# Mutating a minibinder against a DUF3558 domain-containing protein

The target is a DUF3558 domain-containing protein from Asticcacaulis.

Target sequence: MQSAEPAGRQSRYTSLTDCTTTLSKPDEAGYRASDCPGVDGFAVQKIEADGRENLAIQPPKDRSHSLRLPEYGSGGFSALGEQIEWRGEPGASPDALIVRYKVVEKAETPERWTSYLIVASLQATPCVVAKIPPGPHQNDEARRAADDTMRCIAP

Starting binder sequence: NEEIIKSIKWYEGTIKGYSLRIKELEKKKDSKSEENEKLIKEYEMVKEWYRKKIKELEKELNQ

The two are predicted to dock like this:
């Protein structure tokens, strides 16, 4: 669907499965922190605790910022998808990212989850700007949100 | 007691969630087999941690 992109905007992809564990504390509610590939000097940390997964993003020359993804879920089990989609102008640093976030909505059925796309702005302090539910146009909606100048949303 | 029962249900669901992650890792018999085995062992430890939490909560219900 390259024909639907705004003029000059591009996507780059990095892995959330090719990460290196930097800290693991199974006896502290399953805490695990891993370093994952980023782009253009953005560092990415994947964090797992209490059966919930989260991302922290460190922009170049800035501190790390949690996206607080568990607050946008159900409060129960959740998992990230396999990659980050970084959006931006060609030749420039990314100004948004998109990541799949699978949320178990009911504790009784952990095999059934809702597969959201989370969109975060990187223009200032990283923050979630959209949570796109499943649908036939999910990717297009996520890219439109990433290309807009949207405000952070509350969880 | 309703809040305790809700917590137990969430912990039971979390244990099942980790069991599903373990099954996914067991299906991936590739070049990362040793790393997957280590992660499976860690997930089993986490499940046991939640089982202990459930037992503690069950004792509170019976008091």
């Amino acid at each position: 669907m390259q024909s639907a992109e705004p003029a000059g905007r591009q996507s780059r992809y990095t892995s959330l499965t090719d990460c290196t564990t930097t800290l693991s504390k199974p006896d502290e509610a399953g805490y695990r922190a891993s370093d994952c590939p980023g782009v253009d000097g953005f560092a990415v940390q994947k964090i797992e605790a209490d059966g919930r997964e989260n991302l922290a993003i460190q922009p170049p020359k800035d501190r790390s910022h949690s996206l607080r993804l568990p607050e946008y879920g159900s409060g129960g089990f959740s998992a990230l998808g396999e990659q980050i989609e970084w959006r931006g102008e060609p030749g420039a640093s990314p100004d948004a990212l998109i990541v799949r976030y699978k949320v178990v909505e009911k504790a009784e059925t952990p095999e059934r989850w809702t597969s959201y796309l989370i969109v975060a702005s990187l223009q200032a302090t990283p923050c979630v700007v959209a949570k796109i539910p499943p649908g036939p146009h999910q990717n297009d909606e996520a890219r439109r949100a990433a290309d807009d100048t949207m405000r952070c949303i509350a969880p | 007691n309703e809040e305790i029962i809700k917590s137990i249900k969430w912990y039971e669901g979390t244990i099942k969630g980790y069991s599903l992650r373990i099954k996914e890792l067991e299906k991936k018999k590739d070049s990362k087999s040793e790393e997957n085995e280590k992660l499976i062992k860690e997930y089993e430890m986490v499940k046991e941690w939640y089982r202990k939490k459930i037992k503690e909560l069950e004792k509170e219900l019976n008091q």

Every structure and every effect on binding described here is a computed prediction, not a measurement.

1. The binder with Gly13Tyr is predicted to outbind the starting design. In the binder's first helix, Gly13 only grazes target Ala107 and Pro110, whereas tyrosine rests against the target's loop residues Ala107 and Glu108. Binder Arg21 also gains contact with target Gly51, including a backbone hydrogen bond. The ring probably fills empty space, and replacing glycine may steady the helix. This mutant becomes the running best.

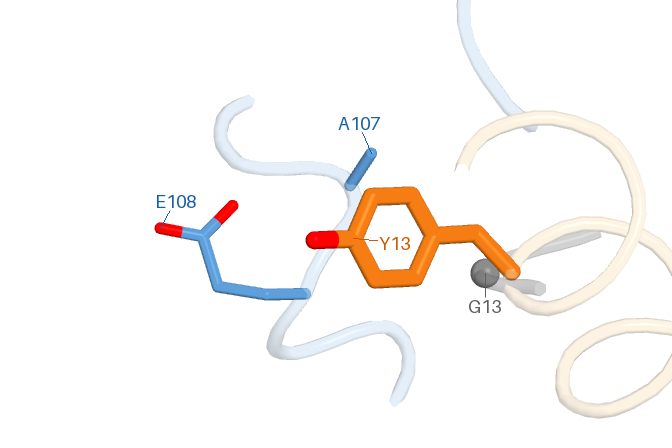
Gly13Tyr, with the old residue in gray, the new side chain in orange, and target Ala107 and Glu108 in blue. In every panel, a dashed line is a polar contact in that particular model; the text follows the consensus of the predictions, so the two can differ.

2. The Tyr13Gln mutant's predicted affinity is far lower than that of the running best. Glutamine still meets target Ala107 but gives up Glu108, and binder Trp10 loses contact with target Gly75. A flexible, polar side chain seems a poor substitute for the ring's broad surface, and Tyr13 stays.

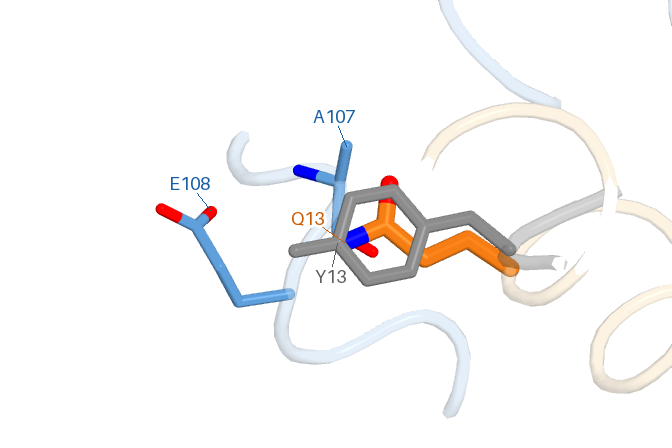
Tyr13Gln beside target Ala107 and Glu108.

3. Against the running best, the mutant with Gly17Phe and Lys55Arg wins on predicted affinity. Gly17, one helical turn from binder Tyr13, hardly reaches the target, while phenylalanine nestles among target Gly51, Phe77, Val104 and Pro110. Binder Trp10 and Tyr13 gain contact with target Phe77 as binder Tyr18 loses it, and Trp10 leaves target Gly75 and Gly76. Binder position 55 makes no lasting contact in either form, so covering a nonpolar patch with Phe17 is the likelier cause, though neither mutation is tested alone. Both are carried forward.

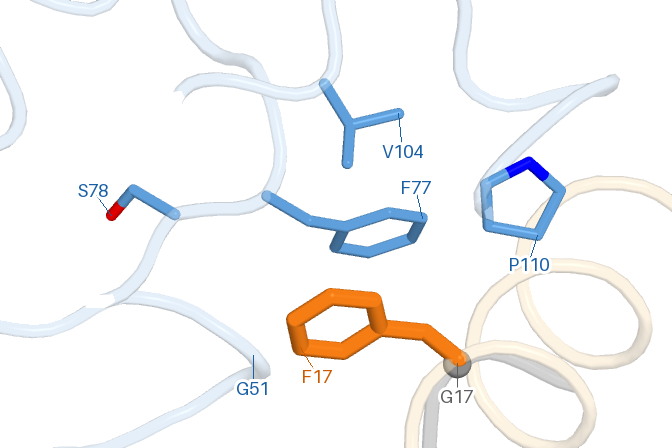
Gly17Phe among target Gly51, Phe77, Ser78, Val104 and Pro110.

4. Swap in Arg21Lys and Trp49Ala, and the design is expected to bind more strongly. Binder Arg21 forms salt bridges with target Glu48 and Glu53 and a hydrogen bond to the backbone of target Ser78; lysine keeps only the bridge to Glu53. In the binder's second helix, Trp49 lies against target Asp27 and Ala29 and hydrogen-bonds to the Asp27 backbone, while alanine scarcely reaches that loop. Both mutations remove contacts, so the contacts do not explain the gain. Both join the running best.

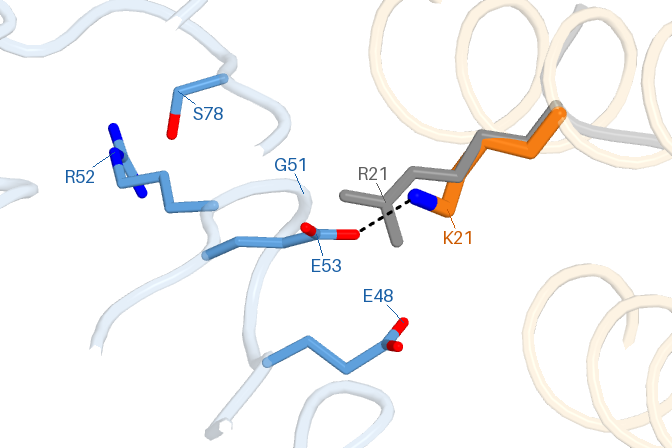
Arg21Lys with target Glu48, Gly51, Arg52, Glu53 and Ser78.

5. Thr14Ser together with Val46Tyr is predicted to be highly unfavorable for binding. In the running best, binder Thr14 touches target Phe77, and binder Val46 sits against target Pro26 and Gly30. The mutant cannot be placed reliably on the target, so its contacts are unknown. Tyrosine may be too bulky for valine's space, and serine lacks a potentially useful methyl group, but the effects cannot be separated. Neither is kept.

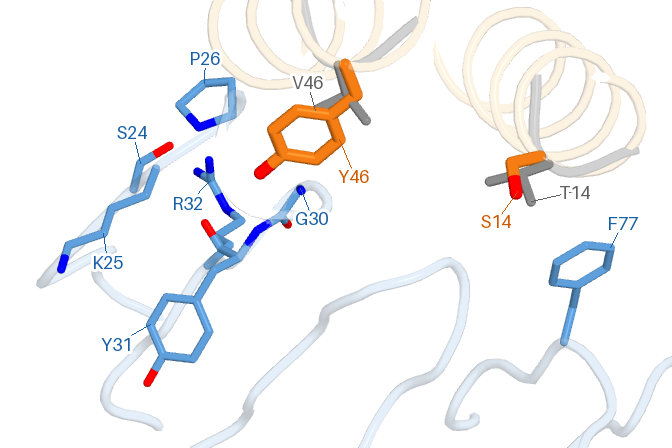
Thr14Ser and Val46Tyr, with the mutant laid onto the earlier design's pose, near target residues including Pro26, Gly30 and Phe77.

6. The binder with Tyr13Pro and Glu42Thr is predicted to underperform the running best by a wide margin. Proline retains contact with target Phe77 and Ala107 but not Glu108. Binder Glu42 hydrogen-bonds to target Ser24 and forms a salt bridge with target Arg32, and threonine does neither. Elsewhere, binder Trp10 leaves target Ala107, and binder Phe17 picks up target Trp113. Proline lacks the backbone hydrogen that a helix needs and may distort this one, although threonine could share the blame. Both are dropped.

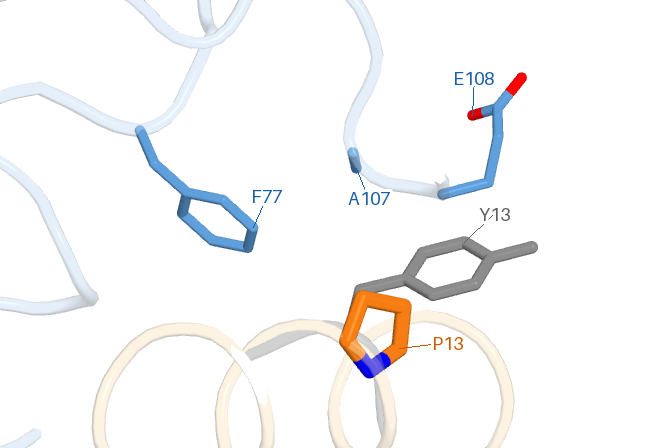
Tyr13Pro beside target Phe77, Ala107 and Glu108.

7. Compared with the running best, the Lys21Phe mutant has much lower computed affinity. The salt bridge to target Glu53 disappears, and the ring only brushes that residue. A new hydrogen bond from binder Tyr18 to target Glu48 evidently does not compensate. This single mutation suggests that the acidic patch favors a positive partner, and Lys21 stays.

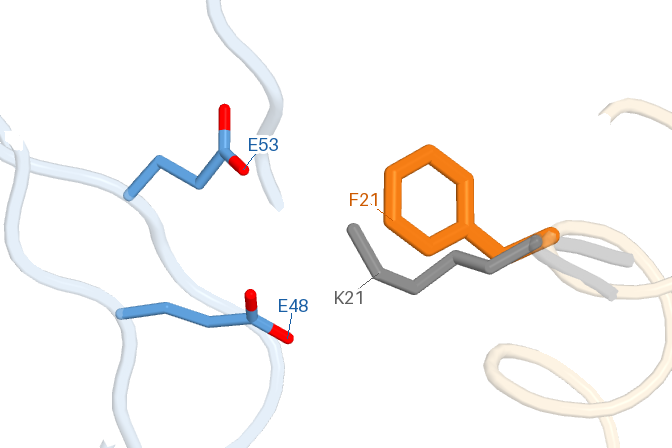
Lys21Phe near target Glu48 and Glu53.

8. Against the running best, the mutant with Lys21His and Val46Leu loses heavily on predicted affinity. Histidine, shorter than lysine and mostly uncharged, gives up the bridge to target Glu53 and finds no stable partner. Leucine keeps valine's contact with target Gly30 but not Pro26. Binder Phe17 and Tyr18 also lose their packing against target Val104 and Gly51, respectively, and binder Glu42 its hydrogen bond to target Ser24. Lost charge and altered shape may both contribute, and neither mutation is kept.

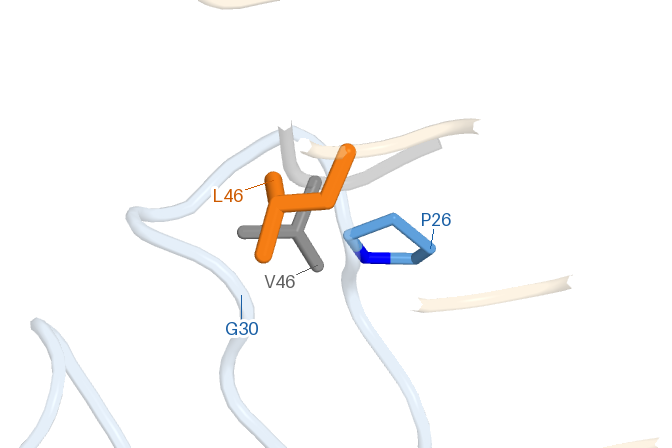
Val46Leu beside target Pro26 and Gly30.

9. Swap in Met45Gln, and the design is expected to bind much like the running best. Both side chains lie against target Pro26, so this contact appears to tolerate a polar residue of similar length. With no clear gain, Met45 remains.

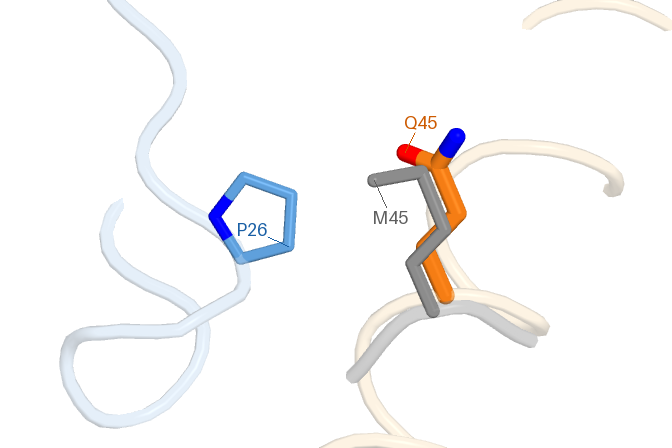
Met45Gln beside target Pro26.

10. Tyr13Gly with Lys32Arg is unfavorable for modelled binding. Glycine only skims the target where tyrosine covers Phe77, Ala107 and Glu108. In the binder's loop, Lys32 forms a salt bridge with target Asp18, while arginine here holds no lasting contact. Binder Trp10 and Phe17 gain contacts with target Arg52 and Ser78, respectively, but binder Tyr18 loses its hydrogen bond to target Gly51. The decline is consistent with undoing Gly13Tyr, though arginine may contribute. The running best is unchanged.

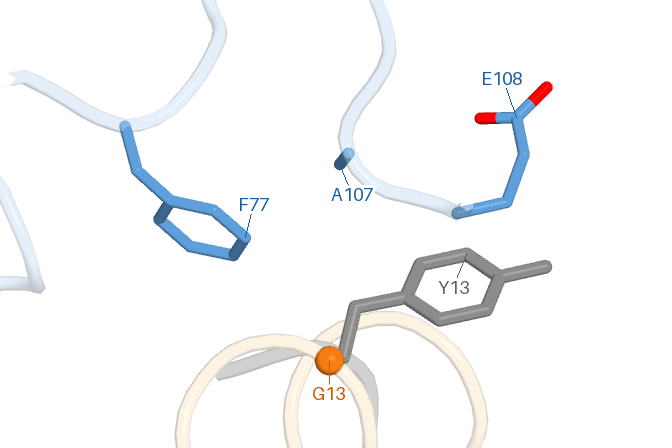
Tyr13Gly with target Phe77, Ala107 and Glu108.

11. The binder with Glu35Lys roughly matches the running best in predicted affinity. Binder Glu35 has no regular partner on the target, whereas lysine forms a salt bridge with target Asp18 and a hydrogen bond to the backbone of target Cys19. These bonds may only repay the cost of shedding water and fixing a flexible side chain in place. The mutation is not adopted.

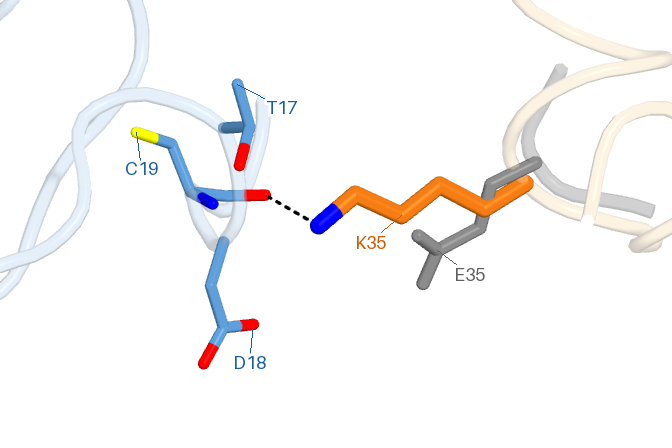
Glu35Lys near target Thr17, Asp18 and Cys19.

12. With Lys21Ser and Glu42Val, predicted affinity falls far below that of the running best. Serine loses the bridge to target Glu53, and valine trades the bonds to target Ser24 and Arg32 for a glancing touch on Pro26. The binder also shifts on the target. Losing the charge at binder position 21 is again a plausible cause, though valine's share is unknown. Both are discarded.

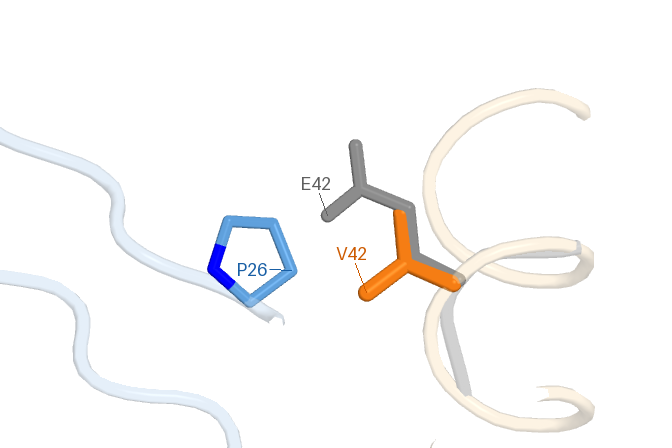
Glu42Val near target Pro26, with the old binder laid onto the new pose.

13. Against the running best, the Glu42Gln mutant roughly ties on computed affinity. Glutamine gives up the hydrogen bond to target Ser24 and the salt bridge to target Arg32, which instead gains a hydrogen bond with binder Tyr43. The glutamate's bonds therefore look dispensable or replaceable, but Glu42 is retained.

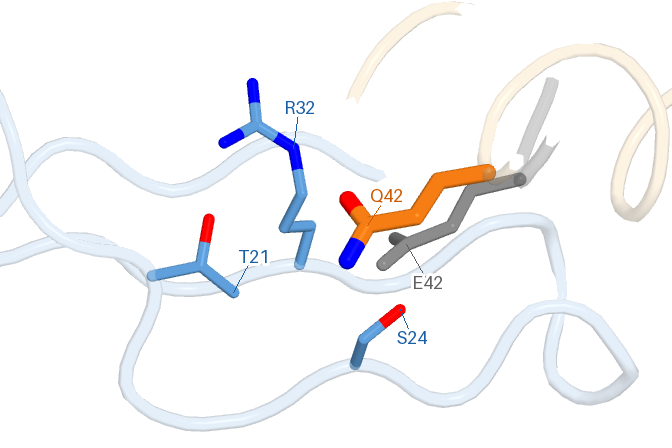
Glu42Gln with target Thr21, Ser24 and Arg32.

14. Swap in Phe17Leu and Ala49Leu, and the design ends up a weaker binder in the prediction. Leu17 still meets target Gly51, Phe77 and Pro110 but falls short of Val104. Leu49 settles against target Asp27, which alanine hardly reaches, and binder Glu42 gains contact with target Pro26. Leucine may fill the space at position 17 less well, or bulk at position 49 may be unwelcome, which would fit the earlier gain when Trp49 is removed. Neither is kept.

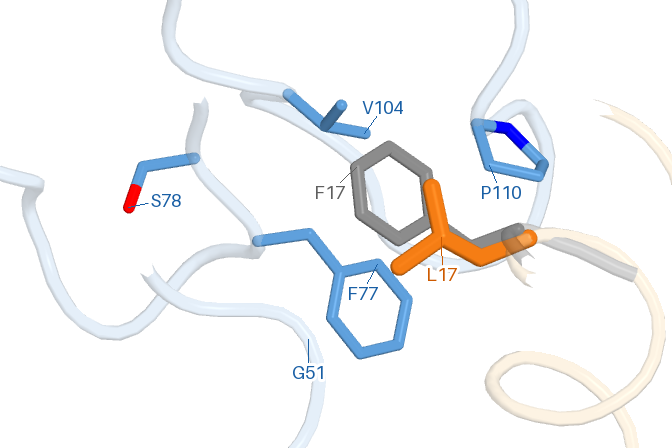
Phe17Leu among target Gly51, Phe77, Ser78, Val104 and Pro110.

15. Tyr13Leu with Lys32Arg is about neutral for predicted binding. Leucine preserves tyrosine's contacts with target Phe77, Ala107 and Glu108. The new arginine keeps the bridge to target Asp18 and adds a hydrogen bond to the backbone of target Thr17, while binder Glu42 loses its bridge to the target's own Arg32. This mutant differs from mutant 10 only in having leucine instead of glycine, suggesting that position 13 needs nonpolar bulk but not necessarily a ring. The running best stands.

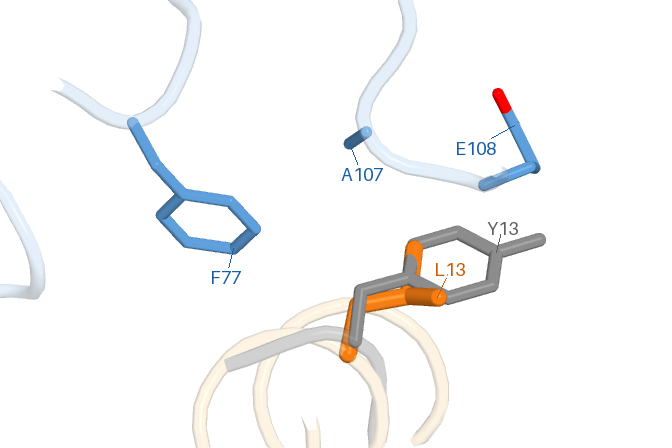
Tyr13Leu beside target Phe77, Ala107 and Glu108.

16. The binder with Glu42Met is predicted to bind about as well as the running best. Methionine replaces the polar bonds to target Ser24 and Arg32 with packing against target Pro26 and Arg32. As with glutamine, a negative charge seems unnecessary here. The mutation is not carried forward.

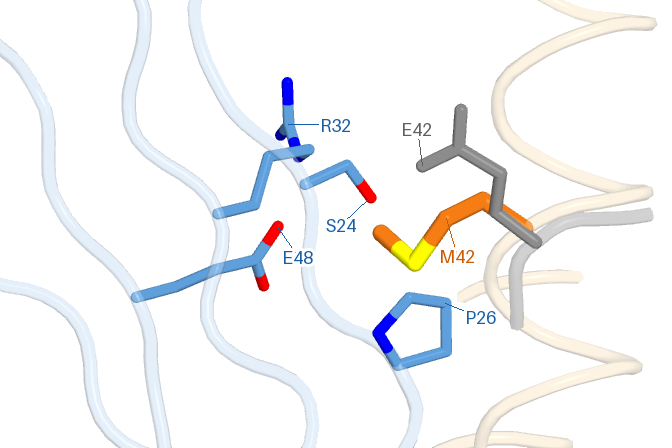
Glu42Met with target Ser24, Pro26, Arg32 and Glu48.

The best design overall is mutant 4, which carries Gly13Tyr, Gly17Phe, Arg21Lys, Trp49Ala and Lys55Arg. It is predicted to bind far better than the starting design, and its interface is modelled with confidence.

Final binder sequence: NEEIIKSIKWYEYTIKFYSLKIKELEKKKDSKSEENEKLIKEYEMVKEAYRKKIRELEKELNQ

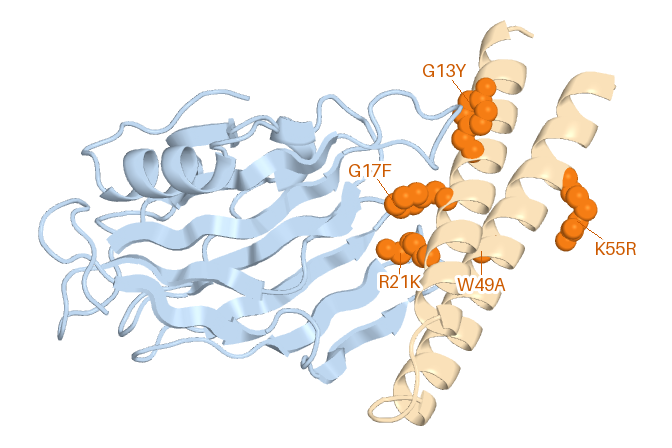
The final complex, with the target in pale blue, the binder in pale orange, and the side chains that differ from the start as orange spheres.

The predictions favor a first helix that covers target Phe77 and the loop around Ala107 and Pro110 with large, mostly nonpolar side chains. Tyrosine or leucine suits binder position 13, while designs with glycine, glutamine or proline there fare worse. Phenylalanine looks best at position 17, although it is never changed alone. Binder Trp10, Thr14, Lys16, Tyr18 and Leu20 complete this face, with their individual contributions untested. Position 21 appears to need a positive charge facing target Glu53, since every mutant without one does far worse.

On the second helix, the favored design has a compact valine at position 46, against target Pro26 and Gly30, and a small alanine at position 49. Larger residues at either position look best avoided, though that evidence comes from paired mutations. Binder Tyr43 and Tyr50, neither of them varied, hydrogen-bond to target Glu48 and Asp50. Binder positions 32, 35, 42 and 45 tolerate some substitution without predicted gain, but threonine and valine at 42 remain doubtful because they appear only in double mutants that fare badly.